The starting design is an 87-residue, three-helix minibinder set against an antibiotic biosynthesis monooxygenase from Sulfobacillus (the target sequence may be one domain of the protein).

Target: MVVLTAHYVTRPEDTDAILTDLATMTELVRMHEPGCAEYRVLRRVDQPHELLLYEAYQDQAALEAHSATAYFQEIVLGRIVPRLISRERTLWTVAGDPV

Starting design: SEEKRAAKKAERLGKELVKVEKKIQKLKKKAVKKGTSSSKSFEKKKDKLIKTYQKILKDFQKLVKSQSSPSTKKKVQRAFLKEILDL

Modelled complex:
């Protein structure tokens, strides 16, 4: 299992539009990516313009397949990323899984 | 080889996309700190960087489309994505 977290900092005026785009991403992932075990968009309680994406893929190939989709390139790379103040991405494995 | 050249071009495009993304972020952070996030000068600078960002992404997509082999497409995509996921 390969886990990706993405911390998005948005301008408050952009947050709702970005959440709409992420809701579209969530549905497309659910429909088209059986290798994606979880795709969750979280909103920070005390700073609601900050978002955390929690993404779990069965393996590296499933993560690469996600990143290669036309809708990831159009929505995430093409629309969301240039609107962000910042993003930080981190890769994780499940603690206790073989290396 | 032609595959190796395409993968190296994809790597360069990924590095440039990350550089431009960081410039946009730095511009936005500076404008927020100064309270100039809605100024005409800020919007003009931001729009120029976004156009550059979009052109790099378009050039990558064209590079992938120009590859005839599915395995070469995968290698080209992997080279690009390695750069953008390594942030």
């Amino acid at each position: 299992m390969v886990v990706l977290t993405a911390h998005y900092v948005t301008r408050p005026e952009d947050t709702d539009a970005i959440l709409t785009d992420l809701a579209t991403m969530t549905e497309l992932v659910r429909m088209h990516e059986p290798g994606c075990a979880e795709y969750r968009v979280l909103r920070r309680v005390d700073q609601p313009h900050e978002l955390l994406l929690y993404e779990a893929y069965q393996d590296q190939a499933a993560l690469e397949a996600h990143s290669a989709t036309a809708y990831f390139q159009e929505i995430v790379l093409g629309r969301i990323v240039p609107r962000l103040i910042s993003r930080e991405r981190t890769l994780w494995t499940v603690a206790g899984d073989p290396v | 080889s032609e595959e190796k050249r395409a993968a190296k071009k994809a790597e360069r495009l990924g590095k440039e996309l990350v550089k431009v993304e960081k410039k946009i972020q730095k511009l936005k952070k500076k404008a927020v700190k100064k309270g100039t996030s809605s100024s005409k000068s800020f919007e003009k600078k931001k729009d120029k960087l976004i156009k550059t960002y979009q052109k790099i992404l378009k050039d990558f997509q064209k590079l992938v489309k120009s590859q005839s082999s599915p395995s070469t497409k995968k290698k080209v995509q992997r080279a690009f994505l390695k750069e953008i996921l390594d942030l």

On binder helix 1, E21 rests on target V81 and forms a salt bridge with target R87, Q25 and K29 lie against target I85, and K28 hydrogen-bonds to the backbone of target P82, R83 and L84. On helix 2, Y53 covers target L77, V81 and P82, L57 also meets L77, and K46 sits near the like-charged target R11. On helix 3, R78 pairs with target E64, L81 touches target S67, and I84 and L85 make backbone hydrogen bonds to target R89.

All structures and binding effects here are predictions from modelled interfaces, with nothing measured. Mutations are in the binder, and each design is built on and compared with the best so far, called the reference.

## Design 1: Q77W

Binder Q77, on helix 3, only grazes target A68 and Q73. With tryptophan there, the design is predicted to bind much more weakly. No reliable pose emerges, so its contacts are unknown, but the bulky ring may not fit at this edge of the interface.

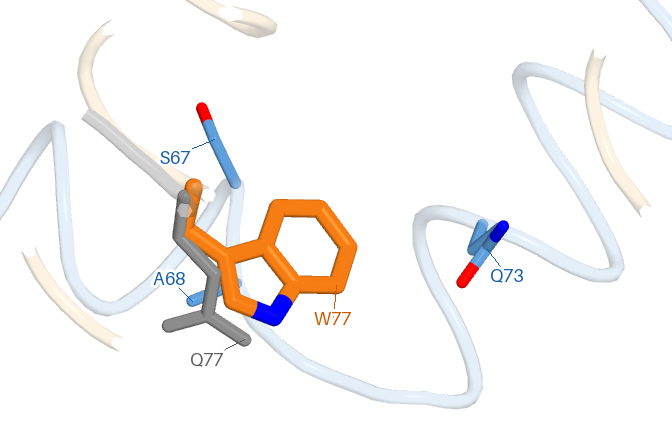
Q77W beside target S67, A68 and Q73, with the old side chain gray, the new one orange and target residues blue. In every panel, a dashed line is a polar contact in that particular model; the text goes by what most predictions agree on, which may be fewer bonds.

## Design 2: F80Y

Binder F80, also on helix 3, has slight contact with target L77. The tyrosine version is predicted to bind more weakly, and its placement on the target is uncertain. The only addition is a hydroxyl, which could be costly if it ends up in nonpolar surroundings without a hydrogen-bond partner.

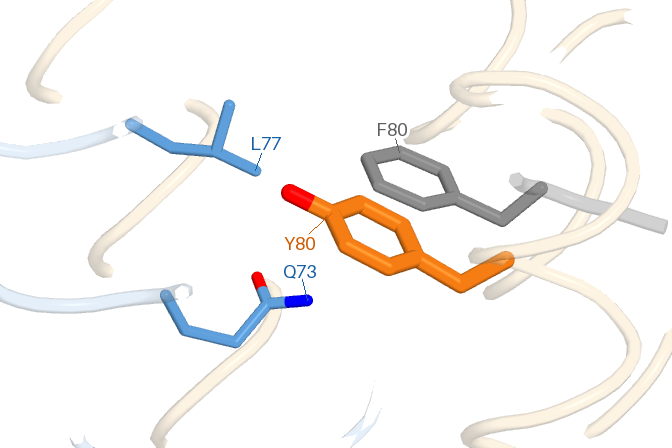
F80Y near target Q73 and L77.

## Design 3: L57E/L81Q

Binder L57 on helix 2 lies against target L77, and binder L81 on helix 3 against target S67. Together these mutations give much weaker predicted binding, with no dependable pose. Trading leucines for charged and polar side chains plausibly removes hydrophobic packing, though this design cannot apportion the loss between them.

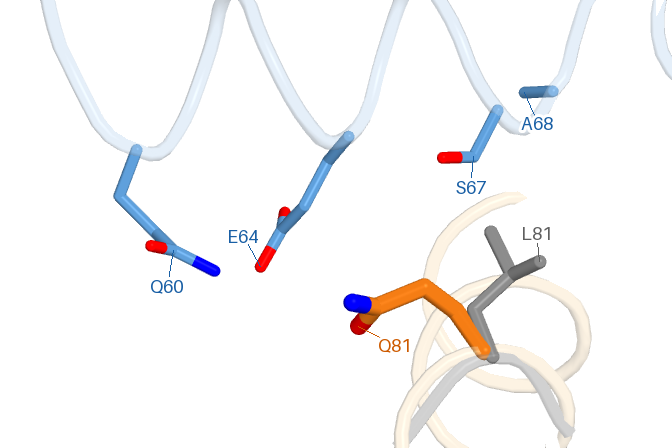
L81Q laid onto the earlier design's pose, with target Q60, E64, S67 and A68.

## Design 4: Q54Y/L87Y

Binder Q54 on helix 2 brushes target G78, while the binder's C-terminal L87 makes no consistent contact. Predicted binding stays about the same, and the starting design remains the reference. Y54 hydrogen-bonds to the backbone of target G78 and lies against G78 and P82, whereas Y87 only skims target R87 and R89. Extra contacts need not add up to a net gain.

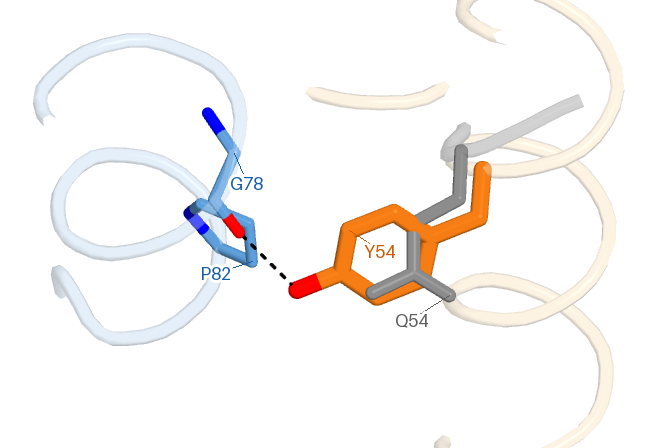
Q54Y with target G78 and P82.

## Design 5: Q54L/L87F

The same lightly engaged Q54 and free L87 now become leucine and phenylalanine. This design is predicted to bind more tightly and becomes the reference. L54 settles against target G78, and F87 reaches target L63 and L91. Glycine leaves room for a neighboring side chain, and leucines make a natural partner for a phenyl ring, so better nonpolar burial is a likely explanation. Neither mutation is tested alone, so the credit belongs to the pair.

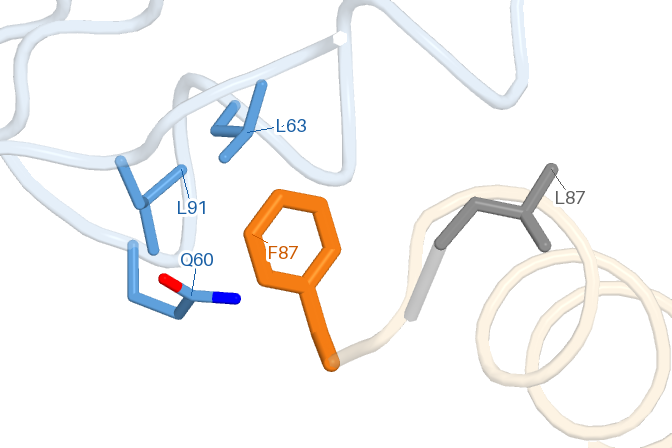
L87F with target Q60, L63 and L91, the old binder laid onto the new pose.

## Design 6: I50V/Y53F

On helix 2, binder I50 lightly touches target P82. Binder Y53 covers target L77, V81 and P82 and hydrogen-bonds to the L77 backbone. The double mutant is predicted to bind more weakly. F53 keeps V81 and P82 but loses both the hydrogen bond and the packing with L77. V50 now sits against P82, and binder Q61 gains a hydrogen bond to target Q73, but these evidently do not compensate. The missing hydroxyl is the natural suspect, although I50V may contribute.

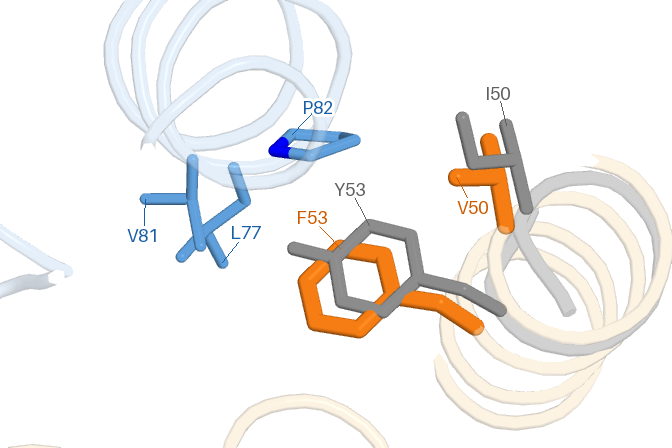
Y53F and I50V with target L77, V81 and P82.

## Design 7: L27A

Binder L27 on helix 1 has no regular contact with the target. Shortening it leaves predicted binding essentially unchanged, and the mutation is not kept. A27 is also clear of the target. Neighboring K28 loses its hydrogen bond to the target L84 backbone at no apparent cost.

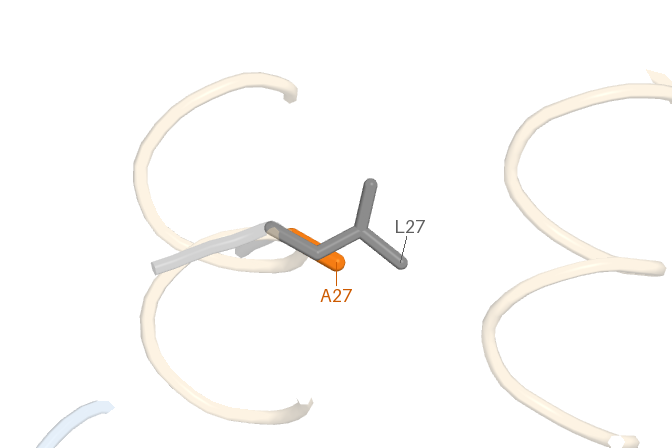
L27A, with no target residue close enough to draw.

## Design 8: K29N

In the reference, binder K29 on helix 1 just reaches target I85 and S86. With asparagine, the design is predicted to bind more weakly. N29 retains only a faint contact with I85, while binder F87 picks up target E64. Those small shifts explain little. Asparagine is shorter and less comfortable in a helix than lysine, and either could matter.

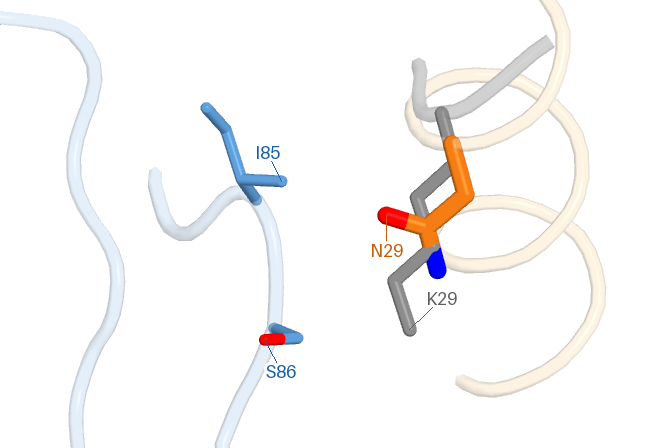
K29N beside target I85 and S86.

## Design 9: L57Q

Binder L57, which rests on target L77, is changed alone this time. Predicted binding is much weaker, and the model finds no convincing pose. Like the glutamate in design 3, glutamine puts a polar group where leucine met leucine. This suggests that the position needs a hydrophobic side chain, and that removing one is damaging even without adding a charge.

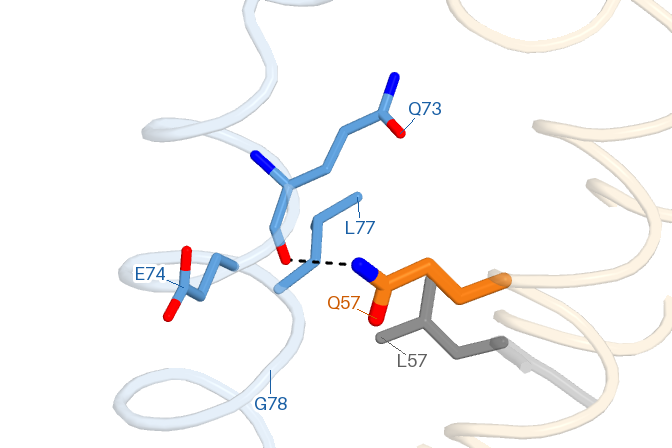
L57Q with target Q73, E74, L77 and G78.

## Design 10: I84V

Binder I84 on helix 3 touches target L77 and makes a backbone hydrogen bond to target R89. The valine variant is predicted to bind more tightly and takes over as the reference. V84 still touches L77, but its backbone now bonds to target R87. Binder E21 gains packing with that arginine, binder L85 meets target F72, and binder F87 exchanges target L63 for E64. The smaller side chain may let the binder's C-terminal end seat better along the target strand.

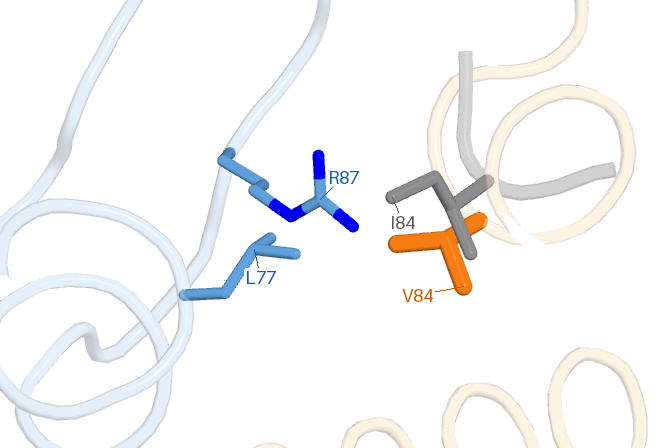
I84V with target L77 and R87.

## Design 11: Q61M

Binder Q61 on helix 2 is in marginal contact with target Q73. Methionine here is predicted to bind much more weakly. M61 merely brushes target Q73 and E74, polar partners with little to offer it. Meanwhile, the backbone bond from binder V84 returns to target R89, and the packing of binder E21 with target R87 and binder L85 with target F72 disappears. Undoing the arrangement from design 10 may contribute, though the local contacts do not explain so large a loss.

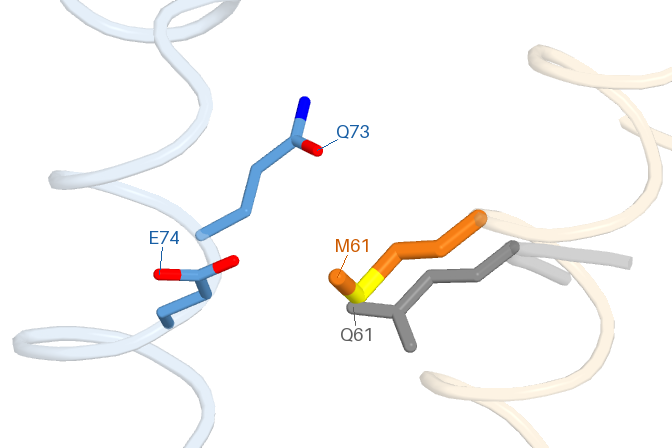
Q61M near target Q73 and E74.

## Design 12: K28L

In the reference, binder K28 on helix 1 hydrogen-bonds to the backbone of target P82 and R83 and lies against target I85. The leucine design is predicted to bind much more tightly, making it the new reference. L28 gives up those hydrogen bonds and nestles against target R11 and R83. Binder I24 gains contact with target P82 and binder V32 with target R11, while binder Q25 leaves target S86.

Arginine has a nonpolar stem that leucine can pack against. The mutation also removes a positive charge from beside these positively charged residues, so reduced repulsion and closer packing probably outweigh the lost bonds.

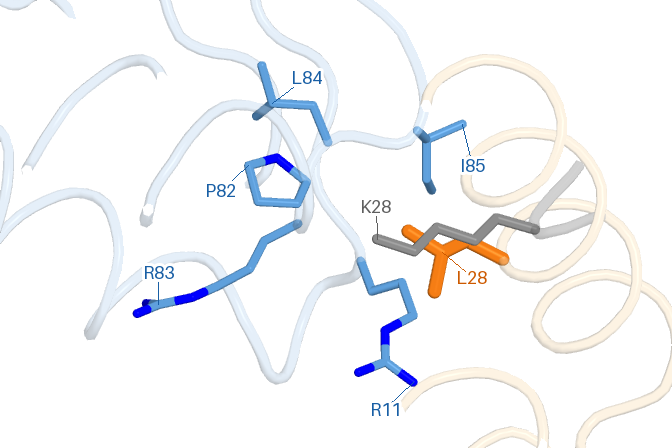
K28L with target R11, P82, R83, L84 and I85.

## Design 13: K65A

Binder K65 on helix 2 does not engage the target. Alanine makes no appreciable difference to predicted binding, so the reference stands. A65 also makes no contact, consistent with a position outside the interface.

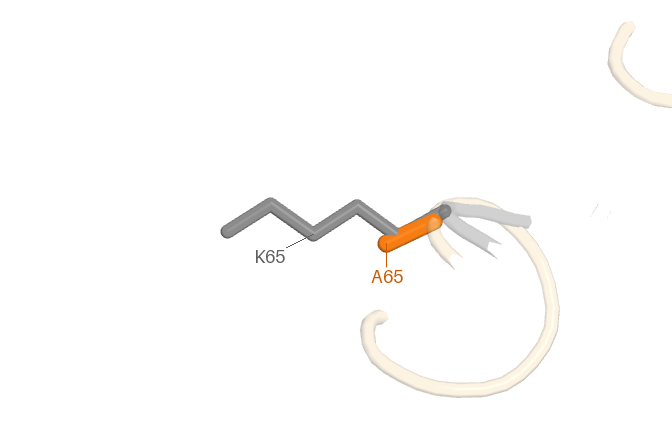
K65A, with no target residue near enough to show.

## Design 14: D59K

Binder D59, on the same helix, has no lasting target contact. The charge reversal is predicted to bind about as tightly as the reference and is not adopted. K59 stays off the target, probably too far away for its charge to matter. Binder L28 adds a contact with target I85 without evident benefit.

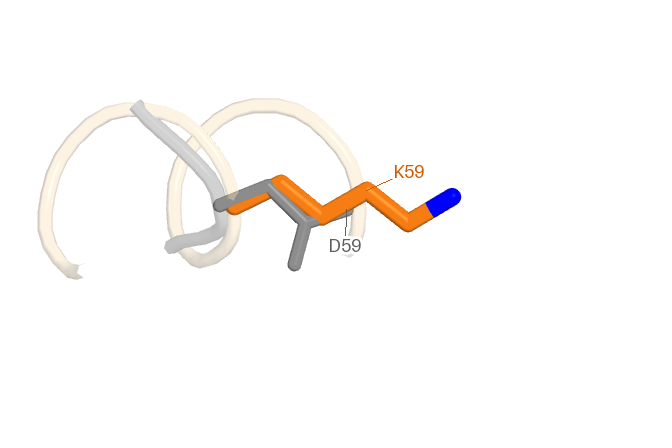
D59K, with no target residue within drawing range.

## Design 15: S39T

Binder S39 lies in the loop between helices 1 and 2, out of steady contact with the target. Predicted binding holds level with threonine, and the reference is retained. T39 finds no partner either, so its extra methyl group presumably has nothing on the target to bury.

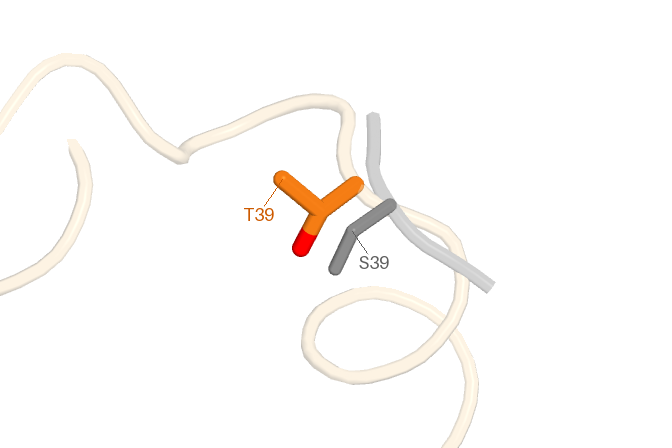
S39T, with no target residue close enough to appear.

## Design 16: K58R

Binder K58 on helix 2 has no consistent partner on the target. With arginine, predicted binding is much the same, and the mutation is dropped. R58 preserves the charge and likewise stays out of the interface, which would explain the neutral result.

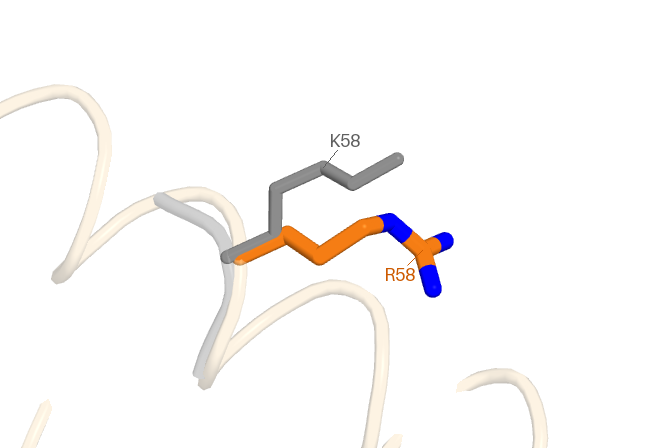
K58R, with no nearby target residue to draw.

## What the predictions favor

The best overall is design 12, carrying K28L/Q54L/I84V/L87F. It has a confidently modelled interface and is predicted to bind much more tightly than the starting design.

Final design: SEEKRAAKKAERLGKELVKVEKKIQKLLKKAVKKGTSSSKSFEKKKDKLIKTYLKILKDFQKLVKSQSSPSTKKKVQRAFLKEVLDF

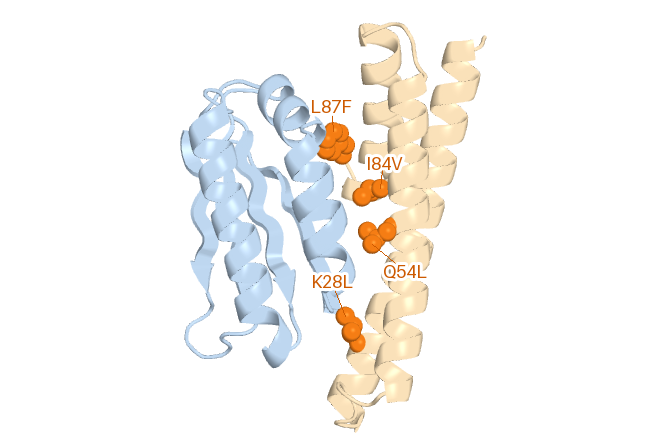
The whole final complex, with the target pale blue, the binder pale orange and side chains that differ from the start as orange spheres.

The predictions favor nonpolar coverage of target L77, G78, V81 and P82. Binder position 57 appears to need a hydrophobic side chain such as leucine, and Y53 offers both a ring and a hydrogen bond to the target backbone. Leucine at 54 is favored together with phenylalanine at 87, although that ring's partner shifts, ending at target R89. Beside target R11 and R83, binder position 28 does much better as leucine than as lysine.

At the binder's C-terminal end, valine is preferred to isoleucine at 84, with V84 and L85 making backbone hydrogen bonds to target R87 and R89. Salt bridges from binder E21 to target R87 and binder R78 to target E64 persist, though neither is tested directly.

The changes to avoid in the binder are a polar residue at 57, tryptophan at 77, tyrosine at 80, methionine at 61, asparagine at 29 and the I50V/Y53F pair. Light contact with the target does not make a position safe to change, whereas the substitutions tried at the noncontacting positions 27, 39, 58, 59 and 65 leave predicted binding about where it was.